# Designing a nanobody against a heavy metal transport/detoxification protein

The starting design is a 122-residue nanobody (VHH), modelled against a largely helical face of a heavy metal transport/detoxification protein from Myxococcota. The target sequence may represent a single domain.

Target: MCTTNERREITLDVQGMTCAICAQRVSGALRAVDGVLEVQVQVREGRATVSHSGASTDALIHALERVGYTAAQAA

Starting nanobody: QVQLQESGGGLVQAGGSLRLSCAVSGSTSSVLLTGWYRQAPGKQREFVASILSDGFTFYRDSVKGRFTISRDNAKNTVYLQMNSLKPEDTAVYYCNADARDPYDPDDVVDYWGQGTQVTVSS

Predicted structure:
């Protein structure tokens, strides 16, 4: 098992994120996923940038689905 | 501006309980998400729990069922009830709040408290 100090970044396209409270629900859901270190939300772009160490992309997408948002990894 | 003051930390034996408080002052109506992070020596800061302004809660999986986050709107205070404490819960616990920037409503600003030490002895 590798050490847990590796830091990676993933950007998600998030549909339906149109206001500050929506953005904070997205941010809160993502922050709760194991391995997530920081979340930045770009409301106007409909994107969330996640800094993580070992977080699963599928876990991130599922966390957003549980709070009502569809997301996919951005190119 | 938002100010955060943590309290309630201390030394407790494994299996015990503590309640942390985060008193929120200043521009409290701008606060959207309040929560707790913790950091043990030599480790990265990690999320513990948070509560959205509409009452929705989020928990780290390892604390679900043991920790409860709640808010008292009259006191502008967020609580973290920690039950069944384990030595691995030992850390400095930080209150964190995300608030709407009054000068750019599309921006959110993070605020942090100074932290409160929780030590769980075996």
């Amino acid at each position: 098992m590798c050490t847990t100090n590796e830091r990676r970044e993933i950007t998600l396209d998030v549909q339906g994120m149109t206001c500050a409270i929506c953005a904070q629900r997205v941010s809160g859901a993502l922050r709760a996923v194991d391995g997530v270190l920081e979340v930045q939300v770009q409301v106007r772009e409909g994107r969330a940038t996640v800094s993580h160490s070992g977080a699963s992309t599928d876990a991130l997408i599922h966390a957003l689905e549980r709070v009502g948002y569809t997301a996919a990894q951005a190119a | 501006q938002v100010q955060l003051q943590e309290s309630g930390g201390g030394l407790v034996q494994a299996g015990g309980s503590l309640r942390l408080s985060c008193a929120v002052s200043g521009s409290t109506s701008s606060v959207l998400l309040t929560g707790w992070y913790r950091q043990a020596p030599g480790k990265q800061r990690e999320f513990v729990a948070s509560i959205l302004s509409d009452g929705f809660t989020f928990y780290r999986d390892s604390v679900k069922g043991r920790f409860t986050i709640s808010r008292d709107n009259a006191k502008n205070t967020v609580y973290l009830q920690m039950n069944s404490l384990k030595p691995e819960d030992t850390a400095v616990y930080y209150c964190n709040a995300d608030a709407r920037d009054p000068y750019d409503p599309d921006d959110v600003v993070d605020y942090w408290g100074q932290g409160t030490q929780v030590t769980v002895s075996s």

Numbering runs sequentially along each chain, without an antibody scheme. The structures are computed, and each effect comes from assessing a modelled interface rather than from measurement.

The nanobody's CDR2 lies along a target helix: L52 meets Q24 and R25, D54 forms a salt bridge with R25, F56 touches R25 and nearby V67, and F58 covers G28 and A29. In CDR1, L32 rests on target A20 and Q24. In CDR3, D98 hydrogen-bonds to target Q24 and pairs with R31, while V108 touches Q24 and D106 touches R44. From the framework, F47 meets target R31 and A32, Q44 meets L37, and D61 sits near the similarly charged D34.

Each variant is made from, and compared with, the current lead, initially this design. Mutations always refer to the nanobody.

## F58N

What happens when F58 in CDR2 becomes asparagine? Computed binding goes down sharply. The phenylalanine covers target G28 and A29, whose small size leaves room for a broad ring against the helix. A short polar side chain probably cannot replace that cover, though the variant has no reliable modelled placement to inspect.

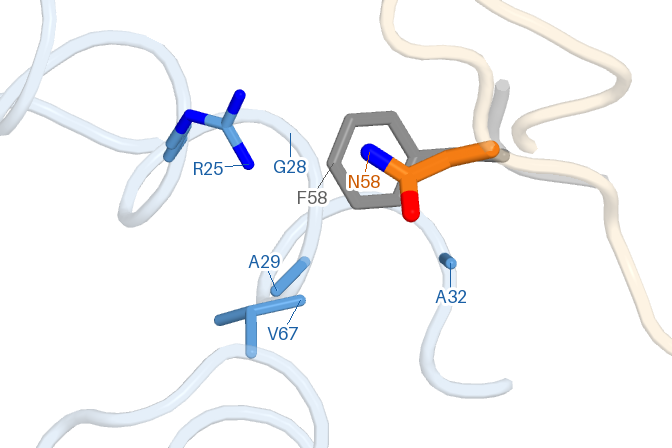
F58N near target R25, G28, A29, A32 and V67, with the old side chain in gray, the new one in orange and target residues in blue. Here and below, any dashes link polar atoms that lie close in one sampled model; the discussion ignores those that don't recur across predictions.

## F58I

How does isoleucine fare at the same position? It is predicted to weaken binding, so F58 stays. Again the model cannot place the nanobody with confidence. Isoleucine is nonpolar but branched, which suggests that the patch at target G28 and A29 needs a suitable shape as well as hydrophobicity.

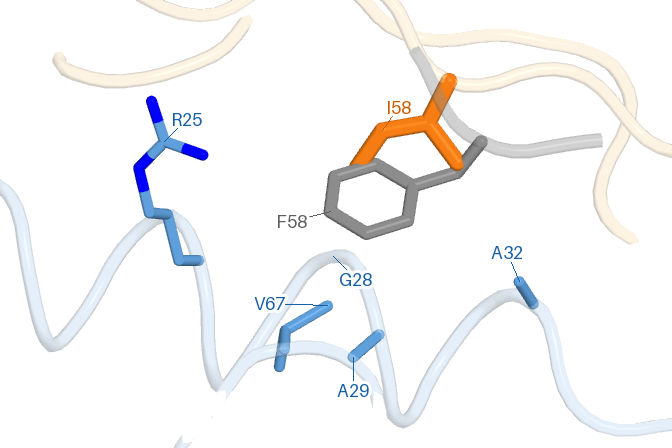
F58I beside target G28, A29, A32 and V67.

## D106Q

What does glutamine do in place of D106 in CDR3? It is predicted to be tolerated, with no gain, and is not kept. The aspartate lies against target R44, whereas glutamine only grazes T18, C19, A20 and V43. The negative charge here seems to contribute little.

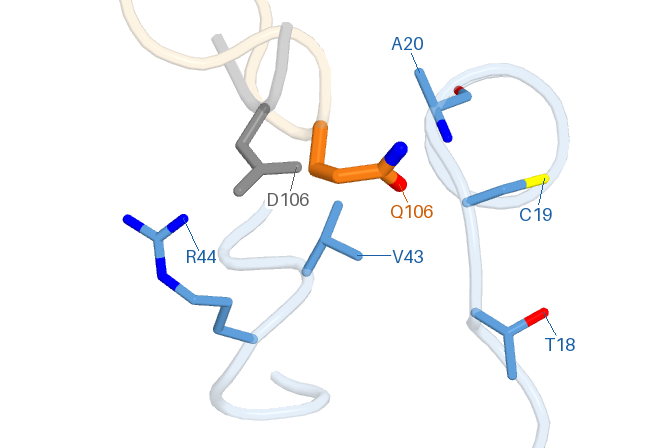
D106Q among target T18, C19, A20, V43 and R44.

## D98L

What follows from replacing D98 in CDR3 with leucine? The mutation is predicted to strengthen binding, and the variant becomes the current lead. The aspartate's hydrogen bond to target Q24 and salt bridge to R31 give way to light contacts with A23, Q24, S27 and R31. Nanobody S53 gains hydrogen bonds to target Q24 and F58 reaches A32, while V108 leaves Q24. Burying a charge means stripping away its water, so leucine may be cheaper to accommodate, and the neighboring adjustments may also contribute.

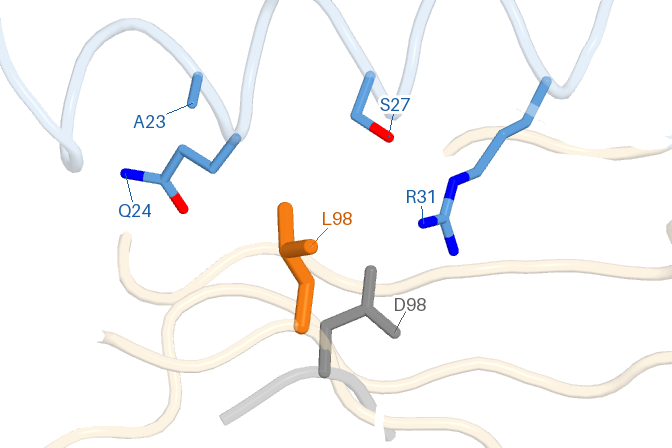
D98L with target A23, Q24, S27 and R31.

## L32G

How does the design respond when L32 in CDR1 becomes glycine? Computed binding goes up, and L32G joins D98L in the current lead. Leucine rests on target A20 and Q24, while glycine only brushes Q24. Nanobody L52 and S53 let go of Q24, but the S30 backbone now hydrogen-bonds to it. Nanobody L33 settles on target G28, and F56 on V67. Removing the side chain plausibly gives the loop room to fit the helix better.

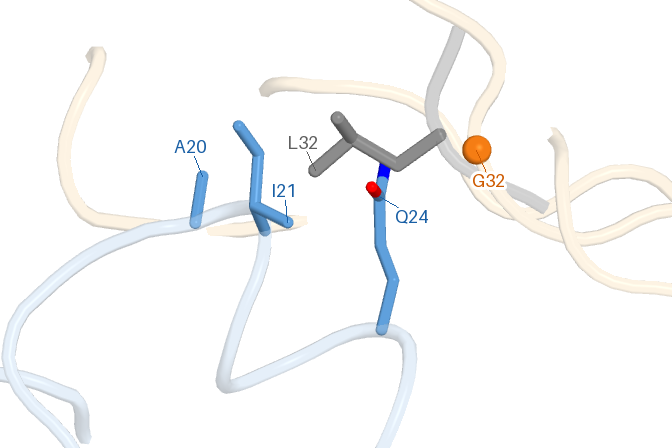
L32G near target A20, I21 and Q24.

## D104N

What is the effect of asparagine at CDR3 position 104? Computed binding stays about level, and the lead is unchanged. In the current lead, D104 forms a salt bridge with target R44, while its neutral counterpart keeps no consistent hold on the target. The bridge may be worth little because water competes for both charges.

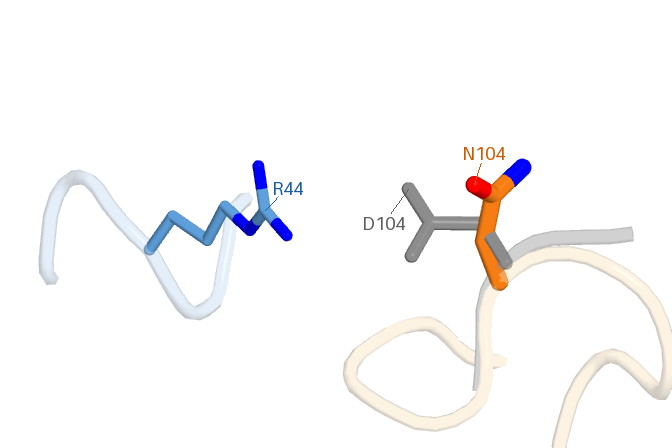
D104N and target R44.

## D104S

And what about serine there? This too is predicted to be tolerated without benefit, so D104 remains. The smaller side chain gives up the bridge to target R44 and finds no lasting partner. Both replacements suggest that this ion pair is dispensable.

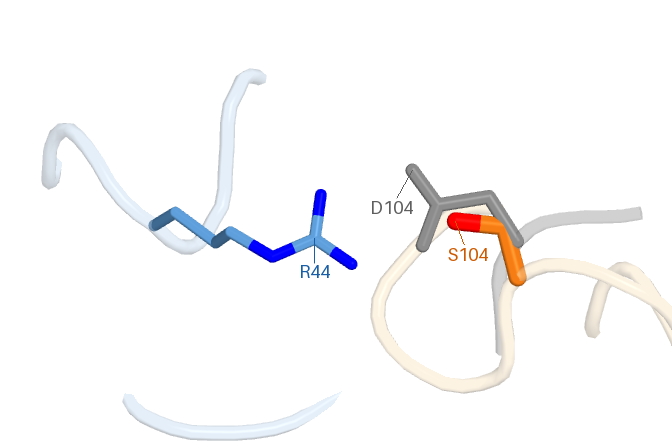
D104S and target R44.

## F56L

What comes of exchanging F56 in CDR2 for leucine? The exchange is expected to make little difference and is not adopted. Phenylalanine leans on target V67, whereas leucine just skims V67 and R25. Framework D61 also moves away from target D34. A smaller nonpolar group appears adequate at this position.

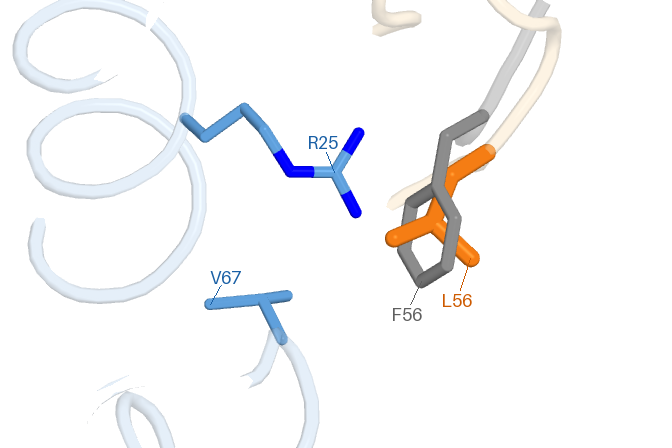
F56L beside target R25 and V67.

## D107R

How does reversing the charge of D107 in CDR3 play out? It is computed to be roughly neutral, leaving the lead as it is. The aspartate has only glancing contacts with target A20 and V41 through R44, and arginine makes none that persist. Nanobody D61 again parts from target D34. Position 107 is probably too peripheral for its charge to matter much.

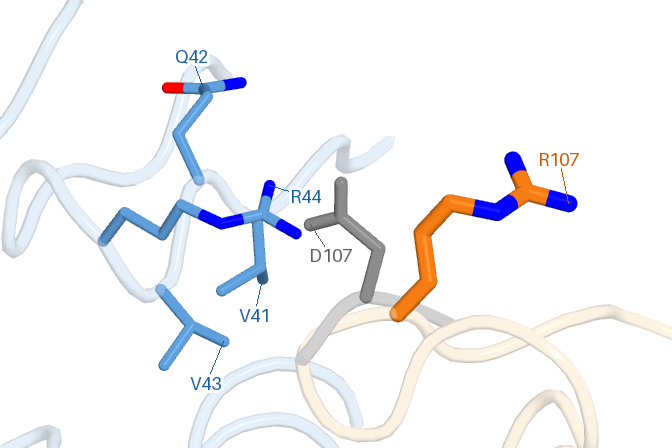
D107R near target V41, Q42, V43 and R44.

## G32T

What happens if G32 in CDR1 becomes threonine? This is predicted to be very damaging, and glycine stays. Threonine presses on target Q24, and the nanobody sits differently. Its L52 and S53 return to Q24 and its F56 to R25. However, the S30 backbone bond to Q24 disappears, as do the contacts of L33 with target G28 and F58 with target A32. The branched side chain seems to obstruct the fit that glycine allows.

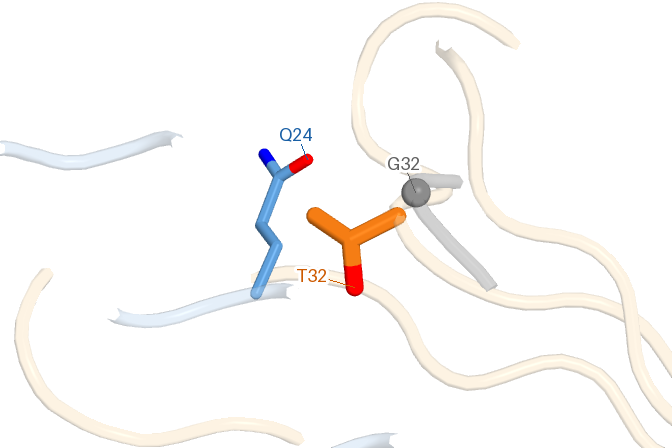
G32T at target Q24, with the old binder laid onto the new pose.

## S30A

What does alanine change at CDR1 position 30? Computed binding is essentially unaltered, and S30 is retained. Either residue hydrogen-bonds to target Q24 through its backbone, which would explain why the serine hydroxyl can go. Nanobody D61 moves away from target D34 here too, again with no evident benefit.

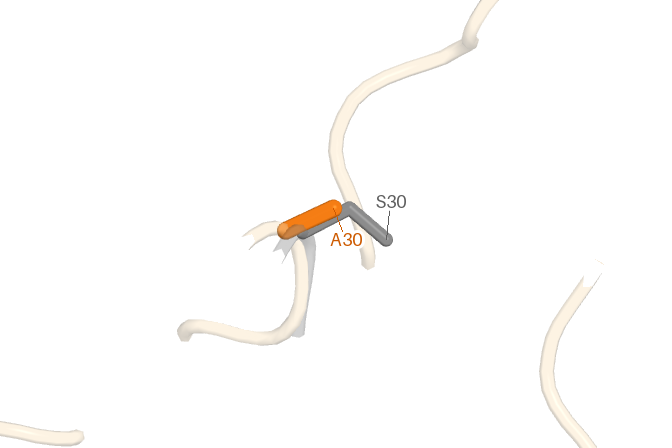
S30A, with no target residue close enough to be drawn.

## L98K

How does lysine compare with L98 in CDR3? It is expected to hurt badly and is discarded. In the current lead, leucine nestles against target Q24 and R31, with a backbone hydrogen bond to Q24. Lysine keeps that bond but puts a positive charge beside R31, where repulsion is likely. Nanobody L52 regains target Q24, while S30 loses its bond to Q24, L33 leaves G28 and F58 leaves A32.

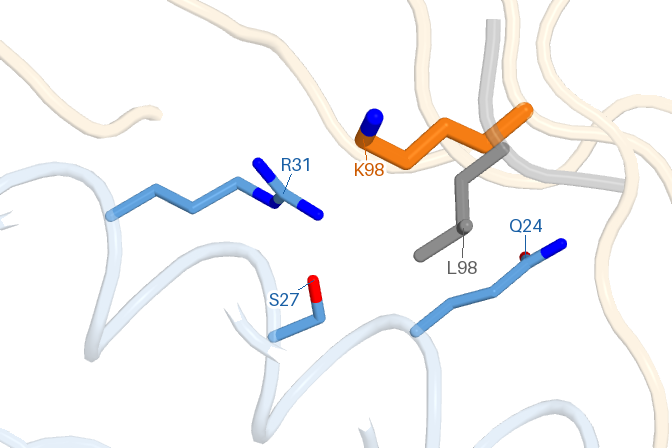
L98K with target Q24, S27 and R31.

## D106Y

What does tyrosine do at CDR3 position 106? It is computed to be favorable, so the current lead now carries L32G/D98L/D106Y. The aspartate by this stage touches target V43, while tyrosine spreads across T18, V43 and R44. Neighboring nanobody P105 also gains a backbone-to-backbone hydrogen bond with target A20. The broad ring probably covers this patch better and steadies the loop.

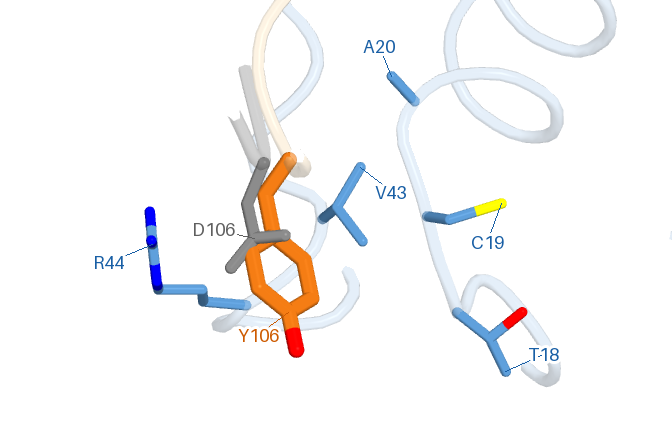
D106Y among target T18, C19, A20, V43 and R44.

## L98R

How does arginine fare in place of L98? It is predicted to weaken binding, and leucine stays. Leucine's contacts with target Q24 and R31 are traded for hydrogen bonds to S27 and the V39 backbone, with a positive charge again near R31. Nanobody Y37 gains a hold on target R31 and L33 on S27, but S30 loses its bond to Q24, and P105 and V108 lose A20. The new contacts apparently cannot offset the repulsion and these losses.

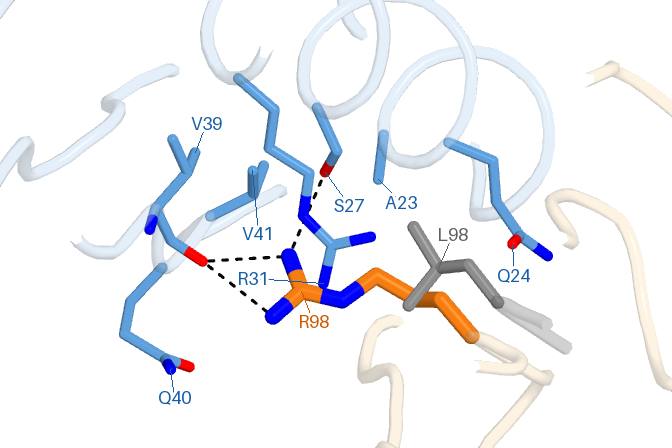
L98R near target Q24, S27, R31 and V39.

## F58Y

What results from adding a hydroxyl to F58 in CDR2? The mutation is computed to be unfavorable and is dropped. Tyrosine still covers target G28, A29 and A32, but lacks the contact with V67 that phenylalanine makes in the current lead. Nanobody F56 loses V67 too, although L33 gains target S27. The polar tip may fit poorly in this nonpolar cluster.

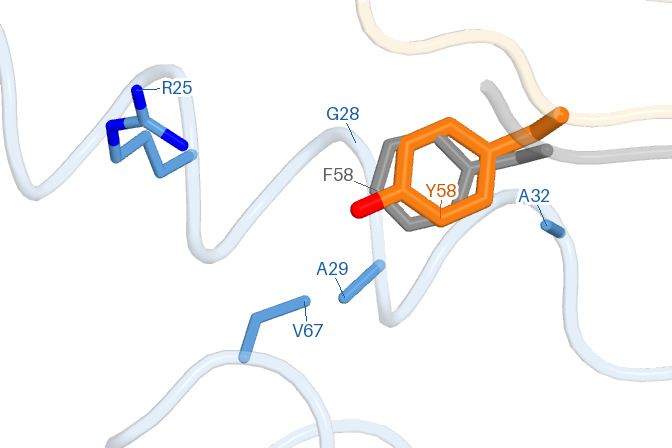
F58Y beside target G28, A29, A32 and V67.

## Y106Q

How does glutamine compare with Y106 in CDR3? Computed binding goes down, so tyrosine remains. Glutamine touches and hydrogen-bonds to target R44 but gives up T18 and V43, and nanobody P105 loses its backbone bond to target A20. Since glutamine and aspartate perform alike in the earlier variant, tyrosine's broad coverage looks like the useful feature.

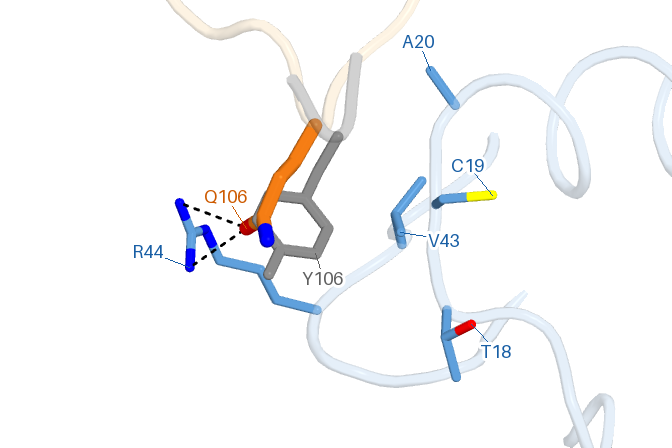
Y106Q among target T18, A20, V43 and R44.

## L33Q

What if L33 in CDR1 becomes glutamine? The mutation is predicted to weaken binding greatly and is not kept. Leucine lies over target G28, whereas glutamine hydrogen-bonds to Q24, including its backbone. Nanobody Y37 gains a bond to target R31, but N96 loses its own, and the bonds from S30 to target Q24 and P105 to target A20 vanish. Nonpolar cover over G28 seems to support the wider interface.

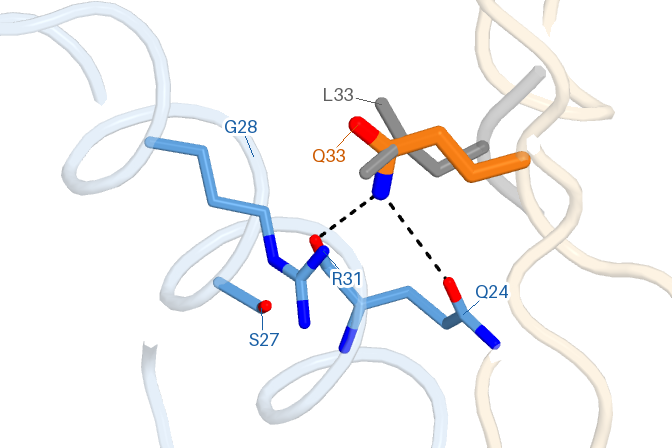
L33Q with target Q24, S27, G28 and R31.

## R100D

What is the effect of aspartate in place of R100 in CDR3? It is expected to hurt, and arginine stays. Both residues touch target A20, and aspartate adds a hydrogen bond to Q24. The backbones of nanobody G32 and L33 also bond to Q24, but L98 loses its bond there, and P105 and V108 lose target A20. The new bonding around Q24 may come at the cost of CDR3's fit.

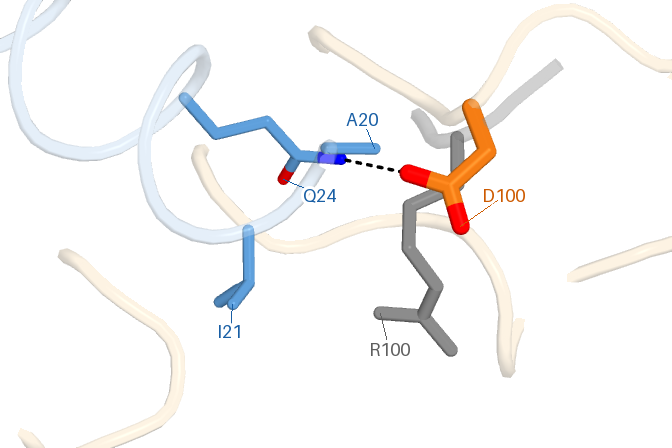
R100D near target A20, I21 and Q24.

## G32N

How does asparagine fare at CDR1 position 32? It is predicted to be damaging, so G32 is retained. Asparagine rests against target Q24, which glycine only brushes, and the contacts alone do not explain the loss. With leucine and threonine also trailing glycine, limited room or a need for backbone flexibility is a reasonable inference.

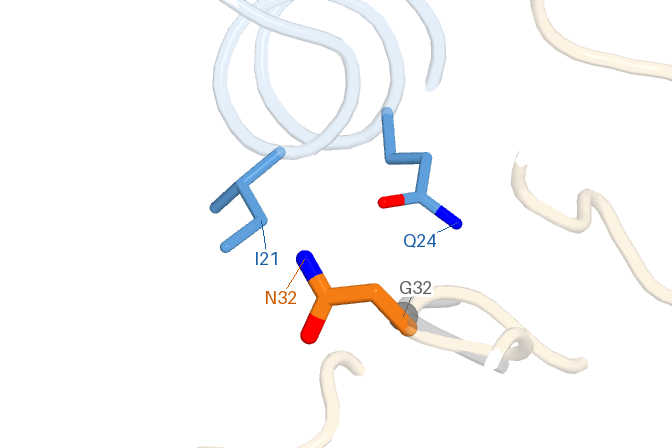
G32N beside target I21 and Q24.

## The resulting design

The best design overall carries L32G/D98L/D106Y. Its computed binding is far stronger than that of the starting design, and its interface is predicted with confidence.

Final nanobody: QVQLQESGGGLVQAGGSLRLSCAVSGSTSSVGLTGWYRQAPGKQREFVASILSDGFTFYRDSVKGRFTISRDNAKNTVYLQMNSLKPEDTAVYYCNALARDPYDPYDVVDYWGQGTQVTVSS

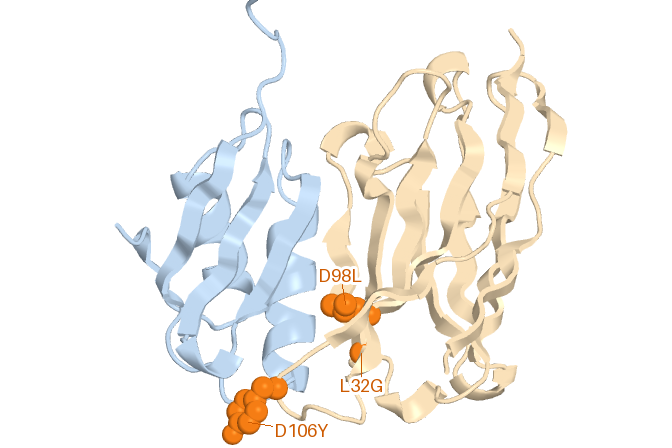
The whole final complex, with the target in pale blue, the nanobody in pale orange and the side chains that differ from the start as orange spheres.

## What this target wants from a binder

The predictions favor close nonpolar cover of the target helix running from A20 to A32. On the nanobody, that means phenylalanine at 58 over target G28, A29, A32 and V67, leucine at 33 over G28, and leucine at 98 against Q24 and R31. Glycine is preferred at 32, apparently leaving room beside target Q24. Tyrosine at 106 extends the cover to target T18, V43 and R44, and arginine is preferred to aspartate at 100, beside A20.

Backbone hydrogen bonds from nanobody S30 and L98 to target Q24, and from P105 to target A20, accompany this fit. Nanobody D54 pairs with target R25, and N96 and D110 engage R31, though no variant tests these side chains. Positions 30, 56, 104 and 107 accept the replacements tried.

The predictions argue against a charge at 98, especially a positive one beside target R31, against polar groups at 33 or 58, and against adding a side chain at 32. They also discourage gaining a hydrogen bond at the expense of nonpolar cover or existing backbone bonds.